# Editing a minibinder against a DUF438 domain-containing protein

Target sequence: MPVDITFVDENDEVRYFSGAKHRIFARSKAIIGRTVQNCHPKESVHIVNAIVEAFKAGEKDHADFWIPIRDRFIHIRYFALRDANGTYKGTIEVSQDVTEIRHLQGQKRLLDW

Starting binder: QSSSSSDEDERFRAALKAFARYIIKFDETGNRNAEDLEDAFESFLRRHFGGDDDLFSLFAELFRDFLEQQ

All structures and binding effects described here were predicted by computation, and none was measured.

## 1. p.Asp65Trp

In the binder's third helix, Asp65 lay against target Tyr16, hydrogen-bonding to it and to the backbone of target Gly19. In silico, the p.Asp65Trp variant's affinity declined relative to the starting design. It could not be placed reliably, perhaps because a bulky indole cannot accept hydrogen bonds as aspartate does.

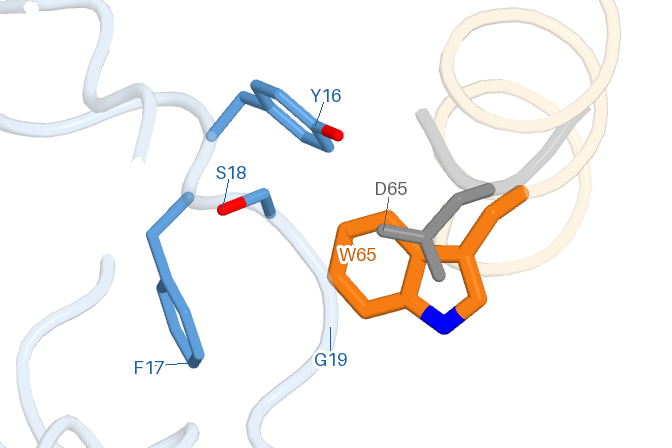
The p.Asp65Trp edit overlaid on the earlier pose, with the old side chain gray, the new one orange and target Tyr16, Phe17, Ser18 and Gly19 blue. Each close-up shows one of several predicted models, with close polar atoms joined by dashes; the discussion ignores those that don't recur across predictions.

## 2. p.Arg13Gln, p.Phe19Pro and p.Ile24Glu

In the binder's first helix, Arg13 sat near the like-charged target Arg77, while Phe19 touched target Tyr16 and Ile24 touched target Lys89. With these edits in place, predicted binding fell. No dependable binding mode emerged. A helix-distorting proline was a plausible cause, though it was not tested alone.

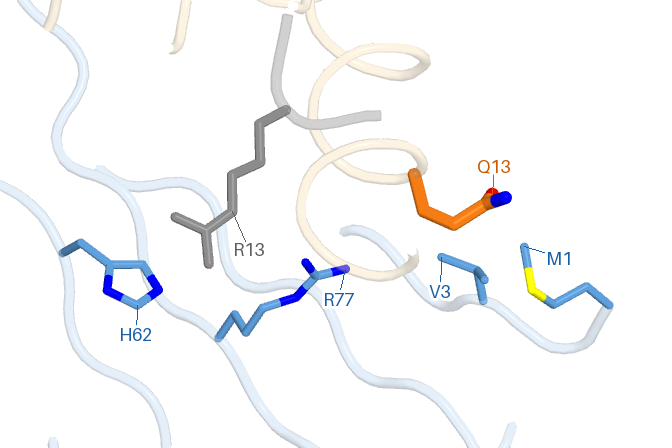
The p.Arg13Gln edit overlaid on the earlier pose, near target Val3, His62 and Arg77.

## 3. p.Phe12Thr, p.Phe19Tyr and p.Ile24Phe

Binder Phe12 rested on target Arg77 and Val94, Phe19 on target Tyr16, and Ile24 on target Lys89. The affinity prediction marked a decline from the best design so far. The variant's position was uncertain, and lost packing at 12 or crowding at 19 or 24 could each have contributed.

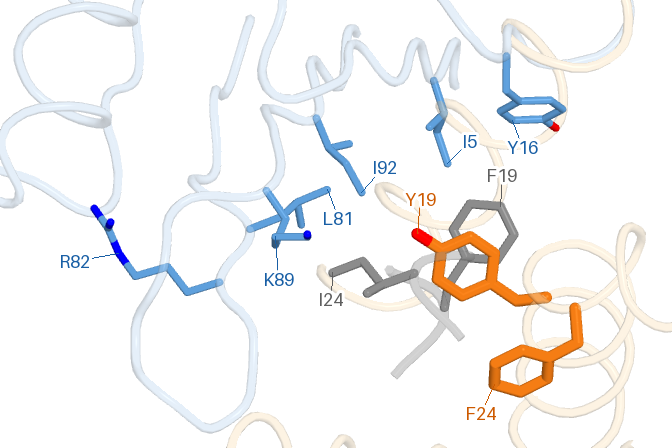
The p.Ile24Phe and p.Phe19Tyr edits overlaid on the earlier pose, near target Tyr16, Leu81 and Lys89.

## 4. p.Ile24Val

This candidate shortened binder Ile24, which contacted target Lys89. Its computed affinity was on par with the best design so far, and it was not retained. Val24 only grazed target Leu81, while the backbone of binder Leu62 gained a hydrogen bond to target Tyr16, possibly offsetting the lost packing.

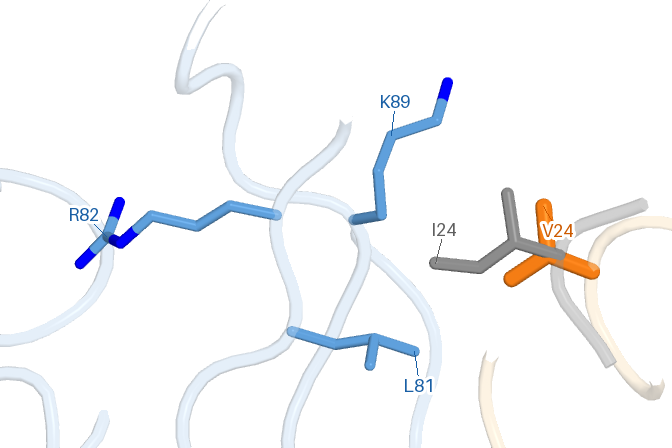
The p.Ile24Val edit beside target Leu81, Arg82 and Lys89.

## 5. p.Leu16His

Binder Leu16, in the first helix, sat on target Phe79, Ile92 and Val94. With p.Leu16His in place, modelled binding fell. No trustworthy complex was obtained, suggesting that this hydrophobic patch on the target's strands poorly accommodated a polar ring.

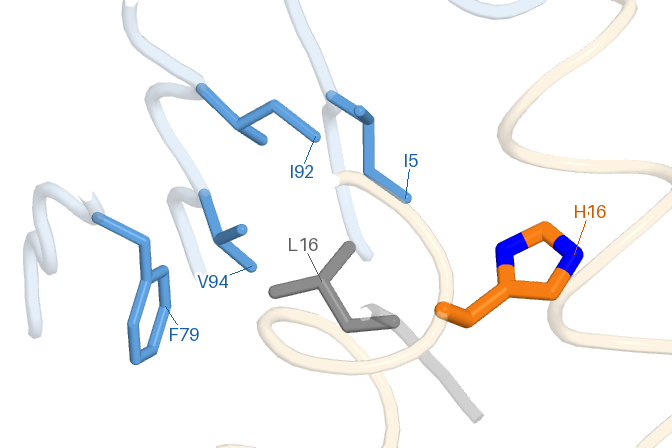
The p.Leu16His edit overlaid on the earlier pose, among target Ile5, Phe79, Ile92 and Val94.

## 6. p.Phe56Val

Phe56, in the binder's third helix, had no persistent contact with the target. The affinity prediction for p.Phe56Val showed essentially no departure from the best design so far. Valine also stayed clear of the target, which probably explained the indifference, and the candidate was set aside.

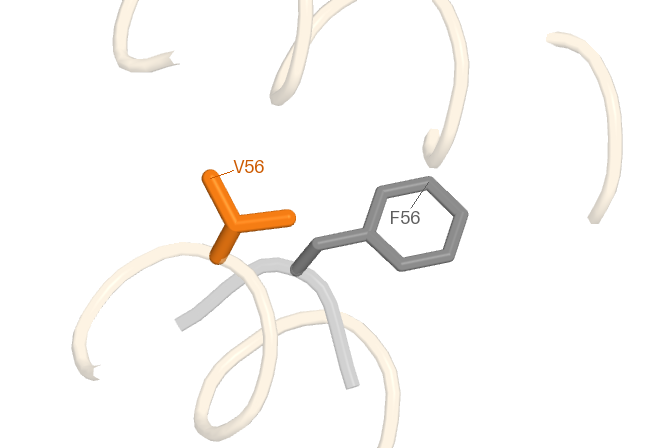
The p.Phe56Val edit, with no target residue near enough to draw.

## 7. p.Ala20Gly

The methyl group of Ala20, in the binder's first helix, met target Leu81. In silico, the p.Ala20Gly variant's affinity improved, making it the best design so far. Gly20 only brushed target Leu81 and Ile92. Glycine usually destabilizes helices, but here it may have let the helix settle closer to the target.

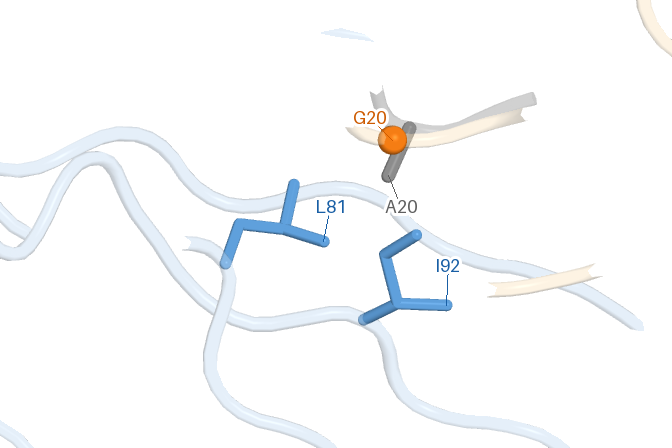
The p.Ala20Gly edit opposite target Leu81 and Ile92.

## 8. p.Asp9Ser, p.Phe12Tyr and p.Leu62Ile

Binder Asp9 formed a salt bridge with target Arg77, Phe12 touched target Arg77 and Val94, and Leu62 touched target Ile5. With the three edits in place, predicted binding fell sharply. The binding mode became uncertain. Serine could not preserve the charge pair, but the added hydroxyl at 12 or altered branching at 62 may also have mattered.

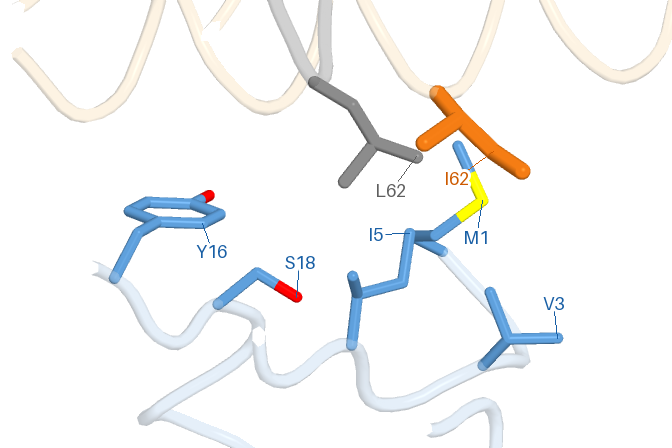
The p.Leu62Ile edit near target Val3, Ile5 and Tyr16.

## 9. p.Leu16Tyr and p.Asp65Glu

Binder Leu16 occupied the target's Phe79, Ile92 and Val94 patch, while Asp65 touched and hydrogen-bonded to target Tyr16. The affinity prediction marked a steep decline from the best design so far, and no reliable placement was found. Tyrosine, like histidine, may have been too bulky or polar for the patch, although the longer acid at 65 could have shared responsibility.

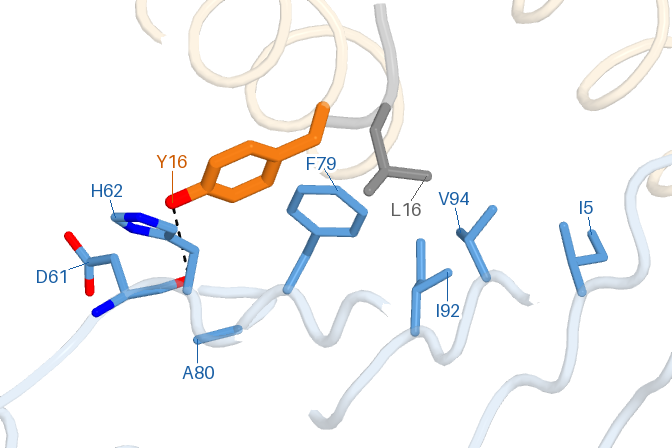
The p.Leu16Tyr edit among target Ile5, Phe79, Ile92 and Val94.

## 10. p.Ile24Thr and p.Asp27Asn

In the binder's first helix, Ile24 now contacted target Leu81 and Lys89, and Asp27 formed a salt bridge with target Arg15. In silico, this candidate's affinity dropped far below the best design so far. It lacked a credible pose, perhaps because it surrendered both hydrophobic surface and a charge pair with little in return.

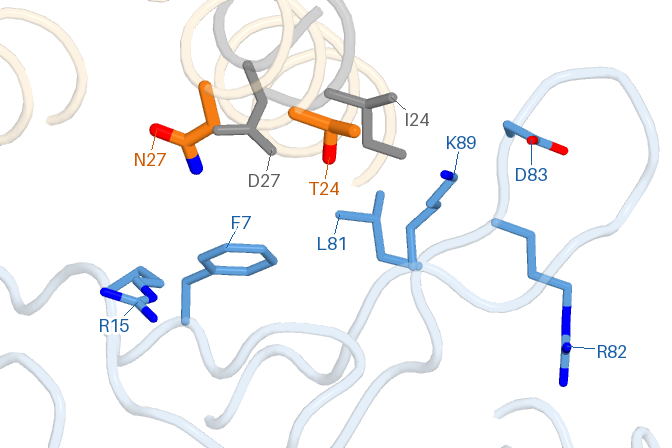
The p.Ile24Thr and p.Asp27Asn edits near target Phe7, Arg15, Leu81 and Lys89.

## 11. p.Asp27Phe

Here an aromatic ring replaced binder Asp27, the charge partner of target Arg15. Predicted binding rose, and the edit was carried forward. Phe27 lay against target Phe7 and Arg15, while target Tyr16 gained packing from binder Phe19 and lost it from Asp65. Covering nonpolar surface was apparently worth more than the salt bridge.

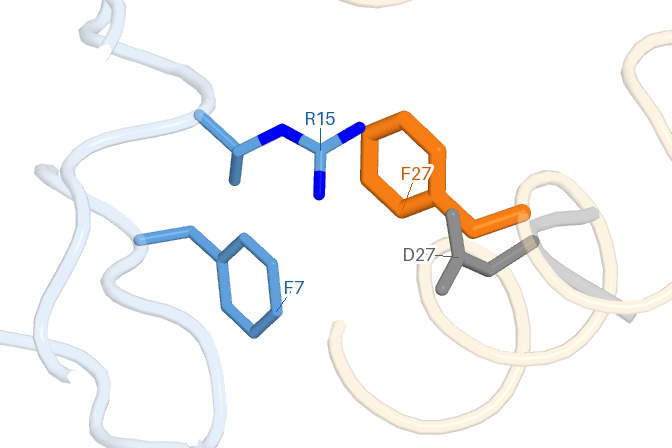
The p.Asp27Phe edit beside target Phe7 and Arg15.

## 12. p.Phe27Leu and p.Phe49Tyr

Binder Phe27 covered target Phe7 and Arg15, whereas Phe49, in the second helix, had no lasting target contact. The affinity prediction stayed about level with the best design so far, so neither edit was kept. Leu27 touched the same residues and Tyr49 remained uninvolved, suggesting that position 27 needed hydrophobic bulk more than aromaticity. Binder Asp65 regained its packing on target Tyr16, while Leu62 lost target Ile5.

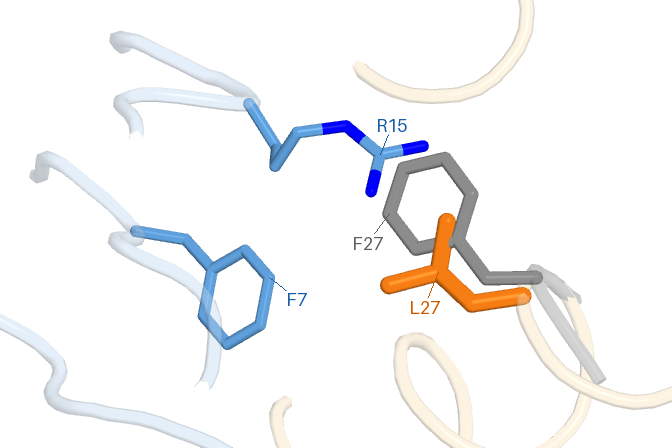
The p.Phe27Leu edit beside target Phe7 and Arg15.

## 13. p.Arg13Val and p.Leu62His

Binder Arg13 rested against target His62 and Phe79. Binder Leu62 touched target Ile5, and its backbone hydrogen-bonded to target Tyr16. In silico, affinity improved, and this candidate became the best design so far.

Val13 retained the Phe79 contact, while binder His62 kept leucine's interactions and added another hydrogen bond to target Tyr16. Binder Leu16, Lys17 and Ile23 gained contacts with target Ile5, Phe79 and Tyr16, respectively. Either the extra bond or the removal of positive charge near target Arg77 could have helped.

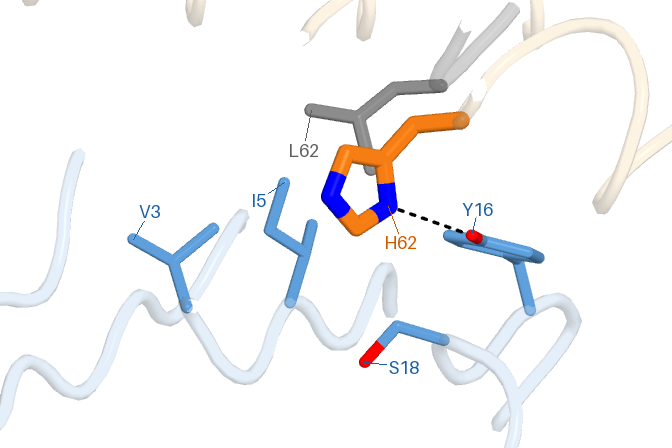
The p.Leu62His edit near target Val3, Ile5, Tyr16 and Ser18.

## 14. p.Asp9Ser and p.Phe12Leu

Binder Asp9 still paired with target Arg77, and Phe12 now contacted target Val94 and Gln96. With both edits in place, modelled binding fell steeply, and the complex could not be predicted with confidence. Both candidates carrying Ser9 had thus fared much worse, hinting that the salt bridge mattered, but both had also replaced Phe12.

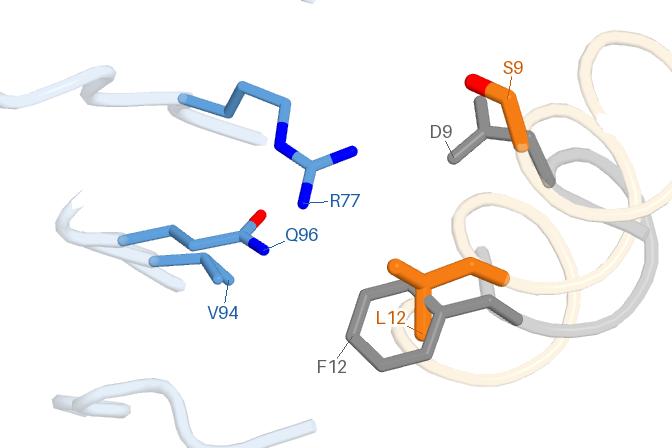
The p.Phe12Leu and p.Asp9Ser edits near target Arg77, Val94 and Gln96.

## 15. p.Lys17Ile, p.Phe26Tyr and p.Phe56Val

Lys17, in the binder's first helix, lay on target Phe79 and Leu81, while binder Phe26 and Phe56 had no stable target contacts. The affinity prediction marked an improvement over the best design so far, and all three edits were adopted.

Ile17 touched only Phe79, Tyr26 and Val56 stayed out of the interface, and binder Asp65 lost its hydrogen bonds to target Tyr16 and Gly19. These contacts did not explain the gain. Isoleucine may have suited the nonpolar surface better than lysine, but its effect was not isolated.

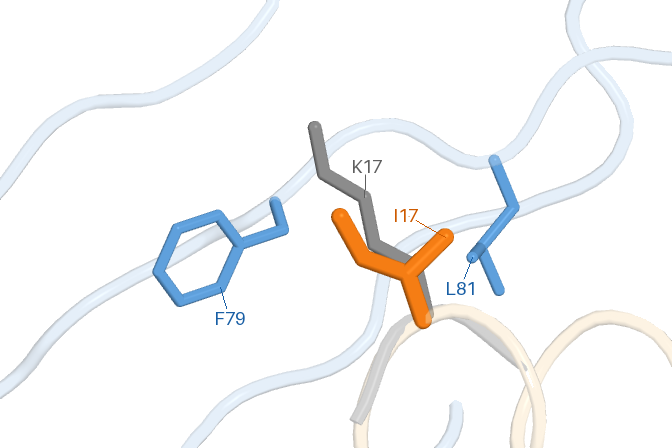
The p.Lys17Ile edit beside target Phe79 and Leu81.

## 16. p.Arg21Asn and p.Ile24Val

Binder Arg21 skimmed target Leu81 and Arg82, while Ile24 now reached target Phe7, Leu81 and Lys89. In silico, this candidate's affinity declined relative to the best design so far. Asn21 remained marginal and Val24 lost Leu81; binder Phe27 gained target Phe7, and Gln69 lost its packing on target Phe17. Valine had been tolerated earlier, so either the asparagine or a changed fit around position 24 may have been responsible.

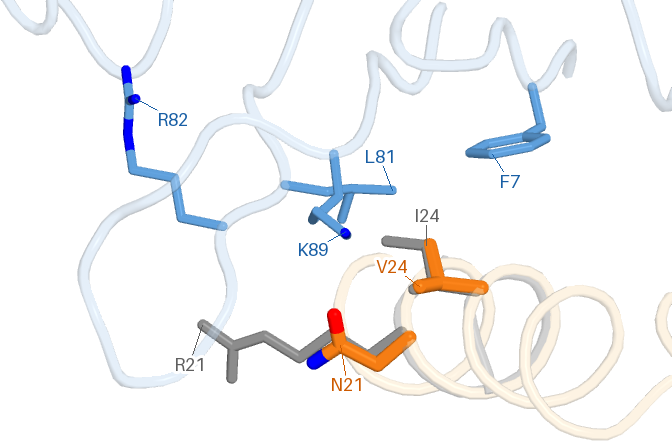
The p.Ile24Val and p.Arg21Asn edits near target Phe7, Leu81, Arg82 and Lys89.

## 17. p.Ile24Trp

This candidate enlarged binder Ile24, which sat among target Phe7, Leu81 and Lys89. With p.Ile24Trp in place, predicted binding fell. Trp24 touched target Asp83 and Lys89 but neither hydrophobic partner. Binder Ile17 gained target Leu81, but Phe19 lost target Ile92 and Phe59 lost target Ile5, suggesting that the oversized ring shifted the interface.

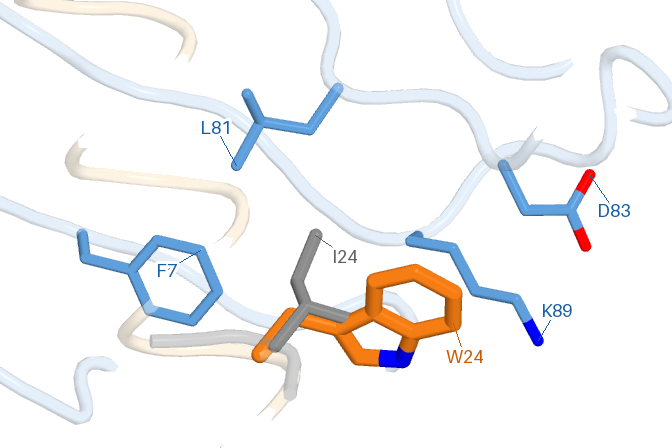
The p.Ile24Trp edit near target Phe7, Leu81, Asp83 and Lys89.

## What the predictions favored

Candidate 15 was the best design overall, with a confidently modelled interface and far better predicted binding than the start. It carried p.Arg13Val, p.Lys17Ile, p.Ala20Gly, p.Phe26Tyr, p.Asp27Phe, p.Phe56Val and p.Leu62His.

Final binder: QSSSSSDEDERFVAALIAFGRYIIKYFETGNRNAEDLEDAFESFLRRHFGGDDDLVSLFAEHFRDFLEQQ

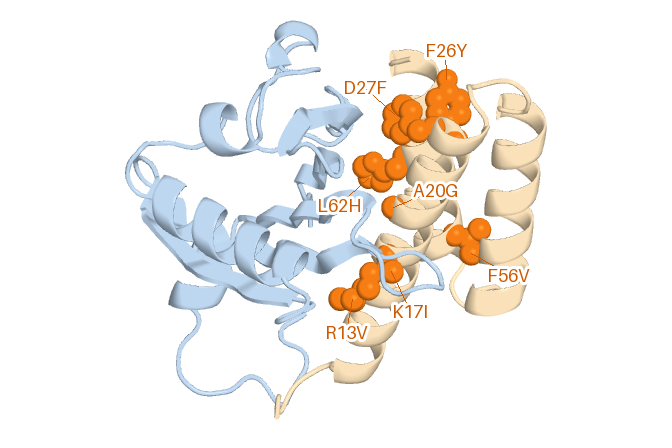
The final complex, with the target pale blue, the binder pale orange and side chains differing from the start as orange spheres.

The predictions favored a hydrophobic first helix laid across the target's strands. Binder Leu16 covered target Ile5, Phe79, Ile92 and Val94, flanked by aromatic Phe12 and Phe19, aliphatic Val13 and Ile17, and Ile23 against target Phe7 and Tyr16. Position 20 favored glycine over alanine, position 24 a medium-sized branched hydrocarbon, and position 27 phenylalanine or leucine against target Arg15. Binder Asp9 and Glu28 supplied acidic partners for target Arg77 and Lys89.

In the third helix, binder Phe59 and His62 met target Ile5, while His62, Phe66 and Gln69 surrounded target Tyr16, the histidine adding hydrogen bonds. Binder Gln69 and Gln70 hydrogen-bonded to the target backbone at Phe17 and Arg15.

The predictions disfavored histidine at binder position 16 and tryptophan at 24 or 65. Evidence from combined edits also argued, less directly, against tyrosine at 16, proline at 19, polar residues at 24, and replacing Asp9 and Phe12 together.